# Fitting an antibody to an acidic, helical face of TSR2

The site on Nematocida pre-rRNA-processing protein TSR2 posed a mixed chemical problem. Its helices presented hydrophobic side chains next to a run of aspartates and glutamates. Covering nonpolar surface is generally favorable, but taking water away from a carboxylate is costly unless a hydrogen-bond donor or positive charge replaces it.

Target sequence: MLGVDASSKLFFTAIMGWEPITDMIEEGLAPEEIDVISASISDTLSEFGRINKTDSIVLDLEDFLHSVFEEYGVSVSDELLSELVELVMKIHNTKNKNRE

Starting antibody Fv: VH: EVKLVESGGGLVQPGGSLTLSCATSGFTFSSYGMYWVRQTPEKRLEWVAYIYRKSSRTYYSDAVKGRFTISRDNAKNTLFLQMSRLKSEDTAVYYCARYLHFYIDYWGQGTSVTVSS VL: DVVMTQTPLSLPVSLGDQASISCRSSQSLLPFSSFFQPHWYLQKPGQSPKLLIYKVSNRASGVPDRFSGSGSGTDFTLKISRVEAEDLGVYFCSQIGLRQRVTFGGGTKLEIK

In silico complex, binder last:
Amino acid sequence: MLGVDASSKLFFTAIMGWEPITDMIEEGLAPEEIDVISASISDTLSEFGRINKTDSIVLDLEDFLHSVFEEYGVSVSDELLSELVELVMKIHNTKNKNRE
Amino acid sequence: EVKLVESGGGLVQPGGSLTLSCATSGFTFSSYGMYWVRQTPEKRLEWVAYIYRKSSRTYYSDAVKGRFTISRDNAKNTLFLQMSRLKSEDTAVYYCARYLHFYIDYWGQGTSVTVSS
Amino acid sequence: DVVMTQTPLSLPVSLGDQASISCRSSQSLLPFSSFFQPHWYLQKPGQSPKLLIYKVSNRASGVPDRFSGSGSGTDFTLKISRVEAEDLGVYFCSQIGLRQRVTFGGGTKLEIK
Repeated sequence: MLGVDASSKLFFTAIMGWEPITDMIEEGLAPEEIDVISASISDTLSEFGRINKTDSIVLDLEDFLHSVFEEYGVSVSDELLSELVELVMKIHNTKNKNRE
Repeated sequence: EVKLVESGGGLVQPGGSLTLSCATSGFTFSSYGMYWVRQTPEKRLEWVAYIYRKSSRTYYSDAVKGRFTISRDNAKNTLFLQMSRLKSEDTAVYYCARYLHFYIDYWGQGTSVTVSS
Repeated sequence: DVVMTQTPLSLPVSLGDQASISCRSSQSLLPFSSFFQPHWYLQKPGQSPKLLIYKVSNRASGVPDRFSGSGSGTDFTLKISRVEAEDLGVYFCSQIGLRQRVTFGGGTKLEIK
């Protein structure tokens, strides 16, 4: 089993609580894939301190999540995607609250 | 058995147009994104275009943007590549390829396009 | 702007030799590069490419266990423990990234000395 850090587990939990995820799982998204997605978010964001809504990494996160989820047949509104992105940012920024 | 069969290649003059087709069978075509990939005479593989399973999203390599159009007909299980303003650099064997979760799992046999005066 | 660099470009071997092919990507500079793992394809003479290894180390169906993939970060390796005649051809590494962009390595021709 890979060493799963606390941030990756929190990102996994955020994805599992995100409204469209149940439909995507029904369309074939495996929990193992969600683990990999969560670990990649954690690994990438670990290179950043506090992230602001206007930072370019936020656009890359939006594109990443859109890319990995679009294949599962569920139309995801921009609002729903933004909700997940904001929760991911909140998790990350809480870990990094002592850095501006 | 997954089958991908390209057709429509041939000899064409620079500035000309050509439409490639890929007939598919052995899988639920409408559930998969699809690629066109080409192999140059130097044997390099180059991505050409991608189309989402529902036609709503397409992506193109910089080399073909504005000149090529990828499309699909899910009712006929067929992928298309419309090529226009062809250049000598477009000479290649063109493959239709099936996308599966960030890799290509099946390739067709290819159709040859030669752009020459 | 992802570049996949394969070495060597030509790999002459005797049957029964071990062979090793290297692929290096520029992806360490891109966000989420740890998610977008490379794959290996074999193109035998006169044939189209076929999937050999996906996601670094997973053998595609029907691929013998003498093929193995490994690597992490930007450095990836394909090994063949005992080369057979059916293994001859051109090997490509590849990766699909954001916005469905695909990059291929330049290929490594495995051929008889």

All structures here were computed models, and the binding outcomes were predicted from them rather than measured. The prefixes H: and L: mark the antibody's heavy and light chains, and target residues have no prefix. Numbering runs sequentially along each chain.

At the start, L:F32, L:F35 and L:F36 in CDR-L1 gathered around F64, while L:R99 paired with D63. The heavy chain met the stretch from H66 to Y72. Each mutant was compared with the baseline, the best design up to that point.

## H:Y50->R

Predicted affinity was lower with H:Y50->R. This CDR-H2 tyrosine had only grazed E70, and arginine formed a salt bridge with it. However, H:H101 lost its packing on Y72, as did L:R99 on D63. The new charge pair apparently did not repay the disturbance elsewhere.

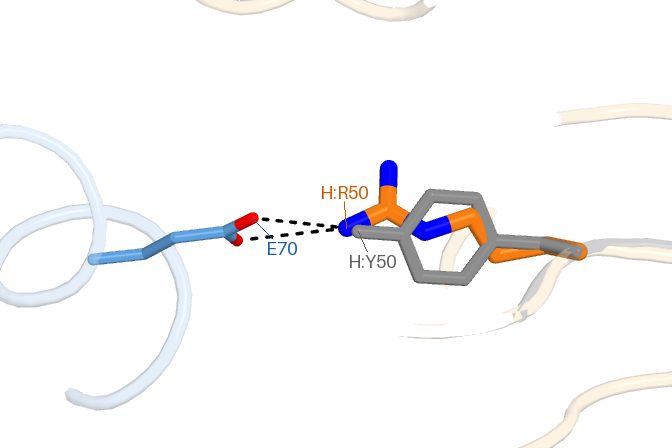
H:Y50->R near E70, with the old side chain gray, the new one orange and the target in blue. The close-ups each come from a single predicted structure, whose polar contacts are dashed; the text follows the consensus of the predictions, so the two can differ.

## L:F32->M

L:F32->M was computed to be strongly unfavorable. The phenylalanine had nestled among I41, T44, D60, L61 and F64, with a backbone hydrogen bond to T44. The mutant could not be placed reliably, suggesting that a flexible nonpolar chain was a poor substitute for the ring.

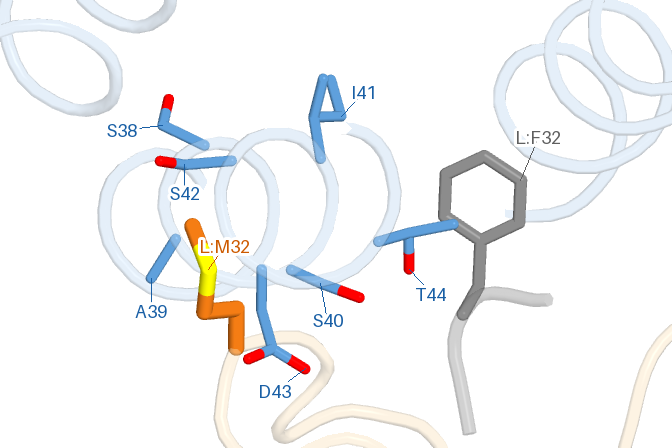
L:F32->M overlaid on the baseline pose, near S40, I41 and T44.

## H:H101->M

In CDR-H3, H:H101->M gave much lower predicted affinity. Histidine had both packed against Y72 and hydrogen-bonded to it. Methionine, which has no ring and forms hydrogen bonds poorly, yielded no dependable model of the complex.

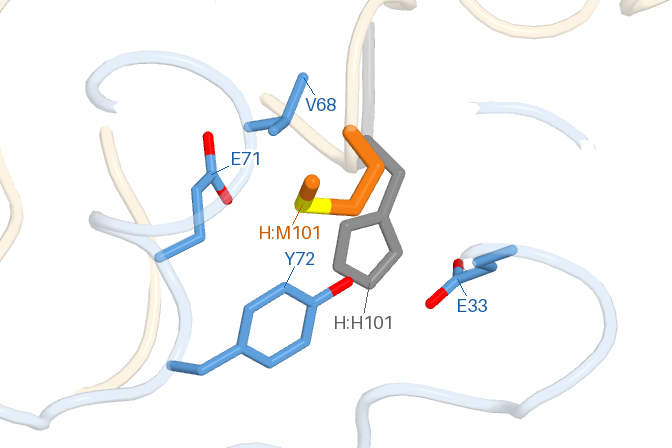
H:H101->M overlaid on the baseline pose, near V68, E71 and Y72.

## H:H101->L

H:H101->L was also computed to be highly unfavorable, and its binding geometry was uncertain. Together, the leucine and methionine results suggested that hydrophobic bulk could not replace histidine's flat, polar ring beside Y72.

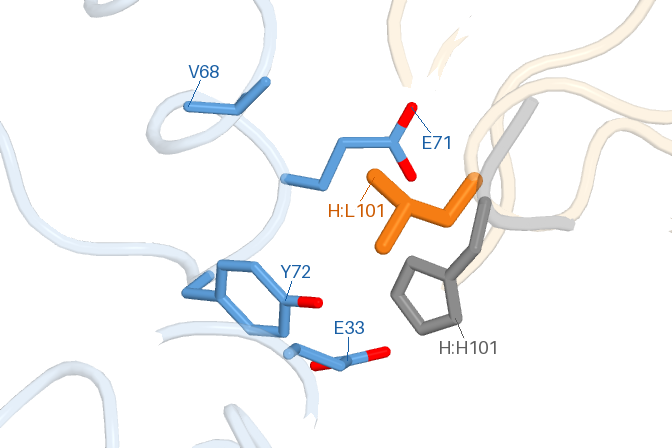
H:H101->L overlaid on the baseline pose, with E33, V68, E71 and Y72.

## L:R99->G

Predicted affinity fell sharply with L:R99->G in CDR-L3. Arginine had lain against D63 and formed a salt bridge with it. Glycine removed that side chain and may also have loosened the loop, though there was no trustworthy pose in which to check this.

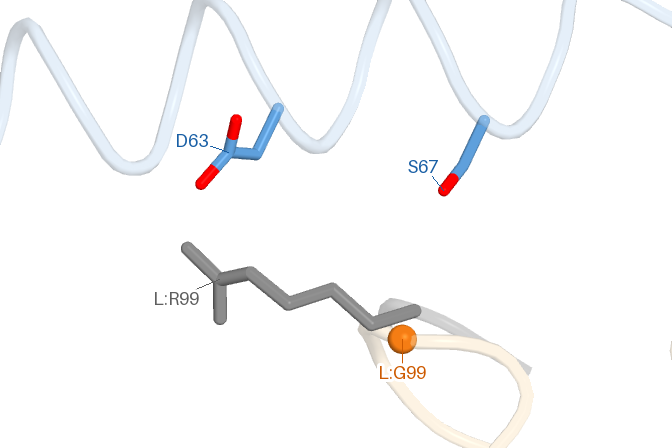
L:R99->G overlaid on the baseline pose, beside D63 and S67.

## L:F32->W

The L:F32->W mutant had far lower predicted affinity and no well-defined placement on the target. Tryptophan preserved aromaticity, but its larger ring system may not have fitted the space that phenylalanine occupied between I41, L61 and F64.

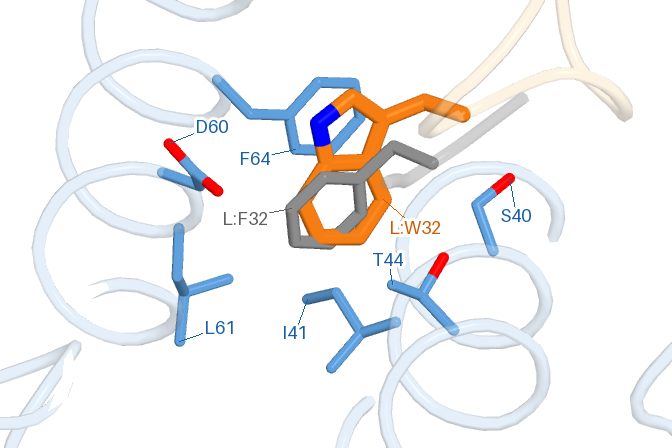
L:F32->W among I41, T44, D60, L61 and F64.

## L:F35->E

L:F35->E was computed to be very unfavorable. The original ring had covered V36, I37, S40, F64 and V68, and no convincing complex emerged without it. Glutamate would have brought a negative charge to a largely nonpolar patch on an already acidic protein, a likely reason for the loss.

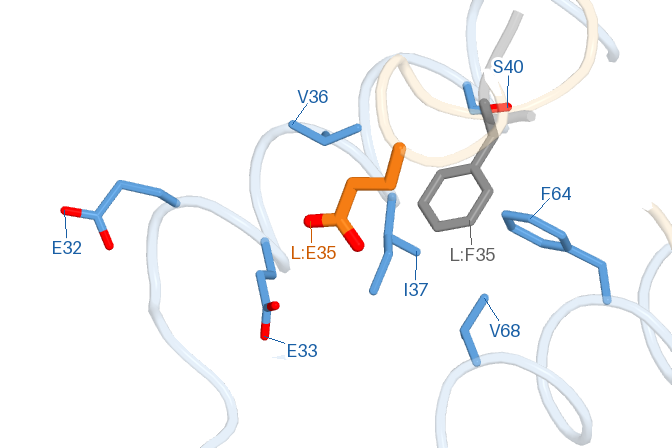
L:F35->E overlaid on the baseline pose, near V36, I37, F64 and V68.

## L:R99->Y

With L:R99->Y, predicted affinity was lower and the pose was unresolved. Tyrosine offered bulk and a hydroxyl but could not form a salt bridge with D63. Taken with the glycine mutant, this pointed to a role for positive charge. The starting design remained the baseline.

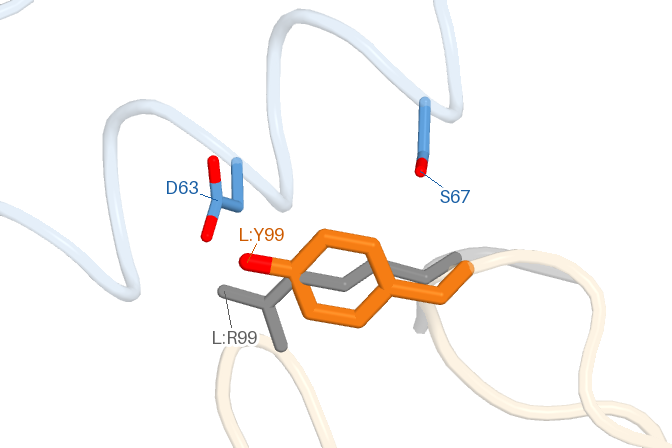
L:R99->Y overlaid on the baseline pose, next to D63 and S67.

## H:Y99->S

Predicted affinity was higher with H:Y99->S, which became the baseline. The CDR-H3 tyrosine had packed against E71 and hydrogen-bonded to it, whereas serine scarcely reached it. Instead, H:F102 gained packing on E71 and L:Q100 gained a hydrogen bond to it. Shrinking one side chain may have let its neighbors engage the glutamate better.

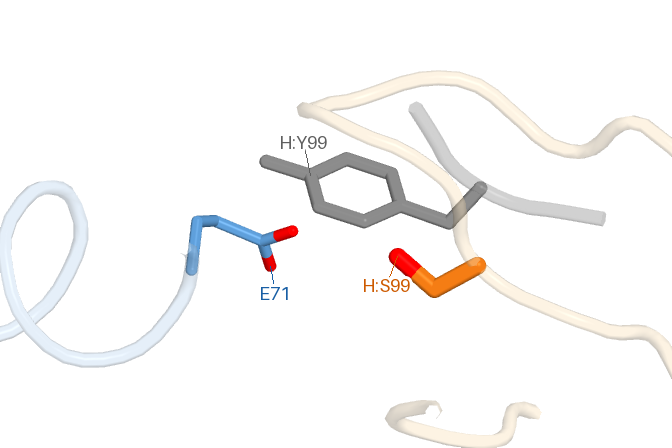
H:Y99->S beside E71.

## L:Q100->K

L:Q100->K was computed to be favorable and was carried forward. In CDR-L3, glutamine's hydrogen bond to E71 became a lysine salt bridge, plausibly a better match for the carboxylate.

Other contacts shifted too. H:R57 gained a salt bridge with E62, and H:Y59 a hydrogen bond to D63. L:R99 traded its D63 salt bridge for a backbone hydrogen bond, and L:S34 lost a hydrogen bond to S40. The benefit may therefore have involved more than the new pair.

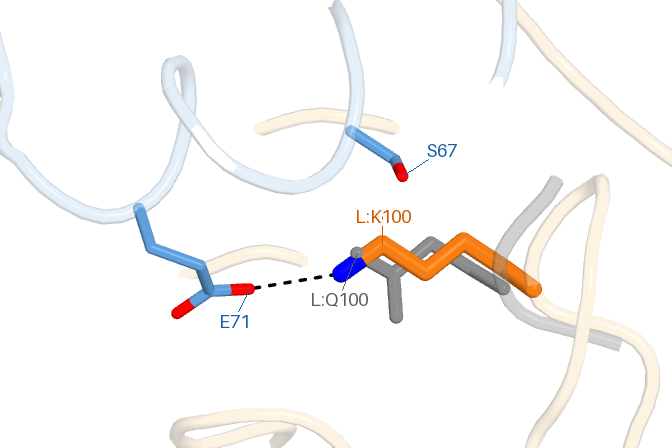
L:Q100->K with S67 and E71.

## L:R101->P

L:R101->P made predicted affinity much lower. Neither residue at this CDR-L3 position touched the target consistently, so the effect was probably indirect, perhaps through proline's restricted backbone. L:P31 gained packing on D60 and L:R99 regained its D63 salt bridge. Meanwhile, CDR-H2 lost the contacts of H:Y52 with S67, H:R57 with E62 and H:Y59 with D63.

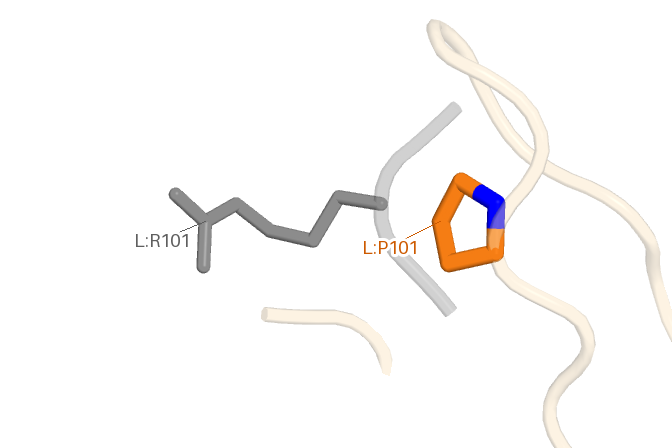
L:R101->P, with no target residue near enough to be drawn.

## L:S34->R

Predicted affinity was essentially unchanged by L:S34->R, so the baseline stood. This CDR-L1 serine had only brushed S40 and D43. Arginine packed against A39 and S40 and formed a salt bridge with D43, but the cost of desolvating and ordering a long side chain may have canceled the gain.

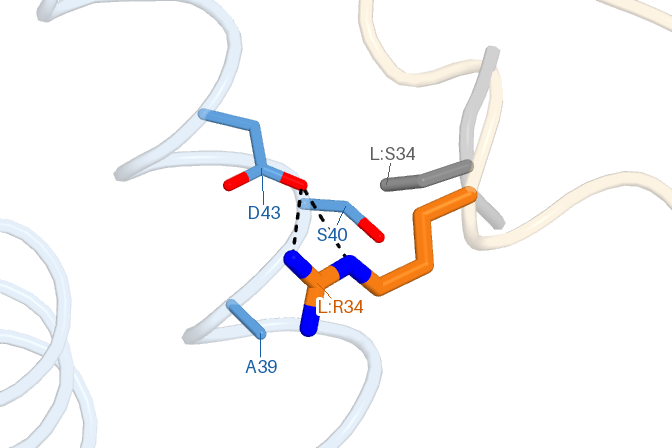
L:S34->R near A39, S40 and D43.

## L:S34->Q

L:S34->Q was computed to be roughly neutral and was not kept. Glutamine rested against A39 and S40 and hydrogen-bonded to the S40 backbone, while the L:F35 backbone gained a hydrogen bond to S40. Once again, added contacts here brought no clear predicted benefit.

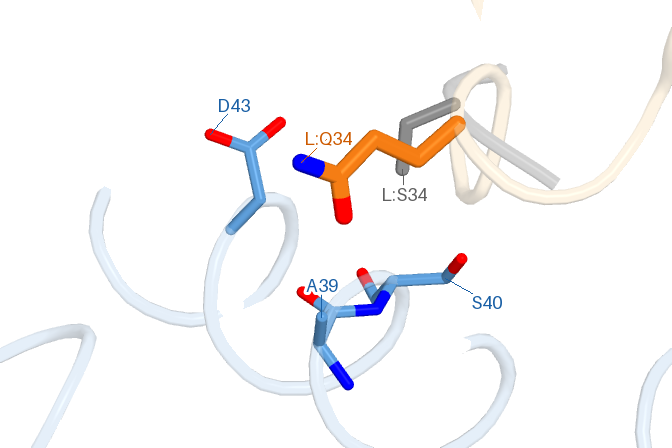
L:S34->Q alongside A39, S40 and D43.

## L:K100->Y

L:K100->Y left predicted affinity about level, and lysine stayed. In place of the salt bridge, tyrosine packed against S67 and E71 and hydrogen-bonded to E71 and the S67 backbone. H:Y50 and H:H101 also gained contacts with E71, and L:R99 switched back to a salt bridge with D63. However, H:Y52 lost its packing on S67 and H:Y59 its bond to D63. The two networks appeared to be of similar worth.

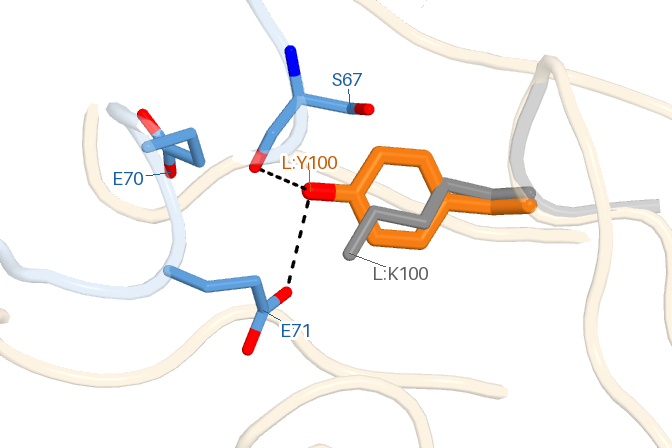
L:K100->Y with S67, E70 and E71.

## H:Y50->F

H:Y50->F gave higher predicted affinity and joined the baseline. The edit removed only a hydroxyl, and neither ring made lasting contact with the target in this background. Elsewhere, L:S34 recovered its hydrogen bond to S40, and H:R57 lost a salt bridge with D63. These contacts did not clearly explain the improvement.

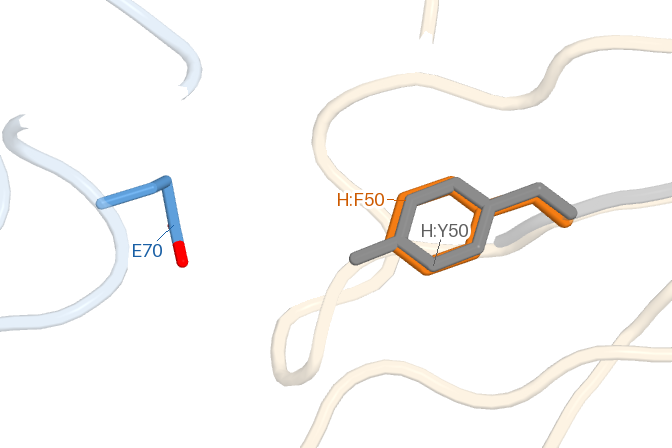
H:Y50->F near E70.

## H:R57->T

H:R57->T was computed to be severely unfavorable. This CDR-H2 arginine had formed a salt bridge with E62 while packing against H66 and hydrogen-bonding to it. The short, neutral threonine kept only a glancing contact with H66. Hydrogen bonds from H:Y59, L:S34 and the L:R99 backbone also disappeared, although L:R99 regained its D63 salt bridge. Both reach and charge probably mattered.

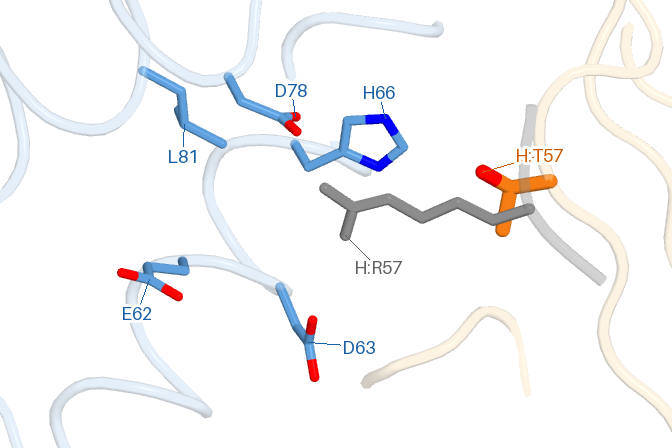
H:R57->T with E62, D63 and H66.

## L:F32->G

Predicted affinity was far lower for L:F32->G, which gave no reliable bound arrangement. In the baseline, the ring had contacted I41, T44, I57, D60, L61 and F64. Glycine could in principle keep the backbone hydrogen bond to T44, but would have left that pocket empty.

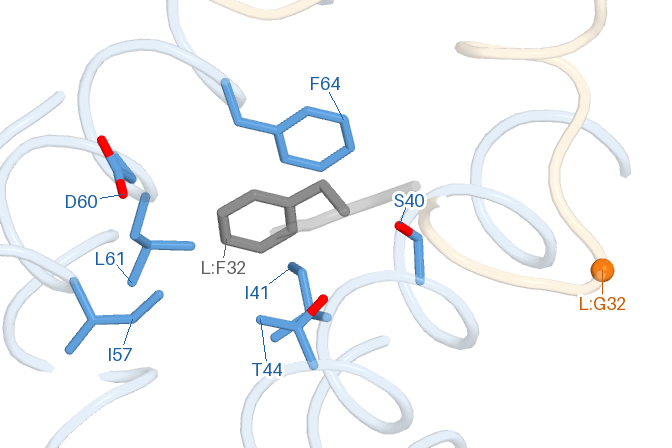
L:F32->G overlaid on the baseline pose, among I41, T44, I57, L61 and F64.

## L:F35->I

L:F35->I was computed to be unfavorable. Phenylalanine had spanned V36, I37, F64 and V68, whereas isoleucine retained only F64. The loss was milder than the earlier one with glutamate, consistent with a patch that needed both nonpolar character and broad coverage.

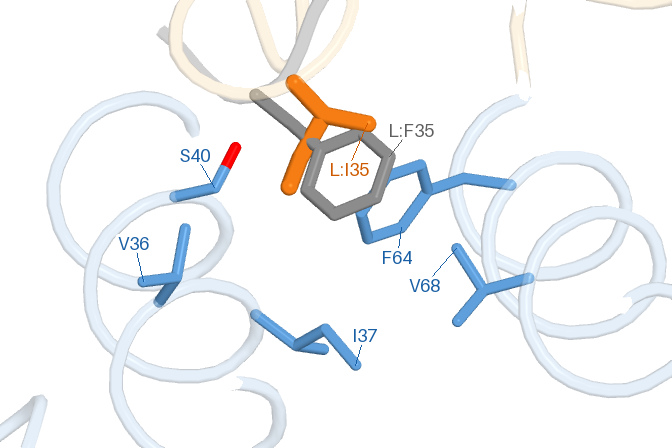
L:F35->I with V36, I37, S40, F64 and V68.

## The design with H:Y99->S, L:Q100->K and H:Y50->F

The best design carried H:Y99->S, L:Q100->K and H:Y50->F. Its predicted affinity was much higher than that of the start, and its interface was modeled with confidence.

Final sequence: VH: EVKLVESGGGLVQPGGSLTLSCATSGFTFSSYGMYWVRQTPEKRLEWVAFIYRKSSRTYYSDAVKGRFTISRDNAKNTLFLQMSRLKSEDTAVYYCARSLHFYIDYWGQGTSVTVSS VL: DVVMTQTPLSLPVSLGDQASISCRSSQSLLPFSSFFQPHWYLQKPGQSPKLLIYKVSNRASGVPDRFSGSGSGTDFTLKISRVEAEDLGVYFCSQIGLRKRVTFGGGTKLEIK

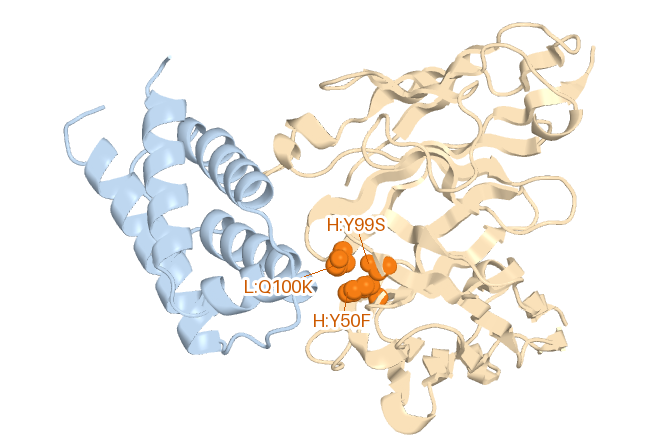
The whole final complex, with the target pale blue, the binder pale orange and the side chains that differ from the start as orange spheres.

## What this target wanted from a binder

On the hydrophobic surface around F64, the predictions favored phenylalanine at both L:32 and L:35, with L:F36 and L:L98 packing nearby. They also preferred histidine at H:101, against Y72, to the nonpolar chains tried there.

Along the acidic stretch, they favored long, positive side chains: L:R99 at D60 and D63, H:R57 at E62 and H66, and L:K100 at E71, where tyrosine did about as well. H:R53 paired with E70 in the final model but was never varied. Around these contacts, serine was preferred to tyrosine at H:99 and phenylalanine to tyrosine at H:50, while L:34 tolerated larger polar residues without benefit.

The predictions argued against reshaping the rings at L:32 and L:35, putting an acid on the hydrophobic patch, removing the arginine at H:57 or L:99, and introducing proline at L:101 or arginine at H:50. An added salt bridge did not by itself ensure higher predicted affinity, so each new contact had to be weighed against what changed across the rest of the interface.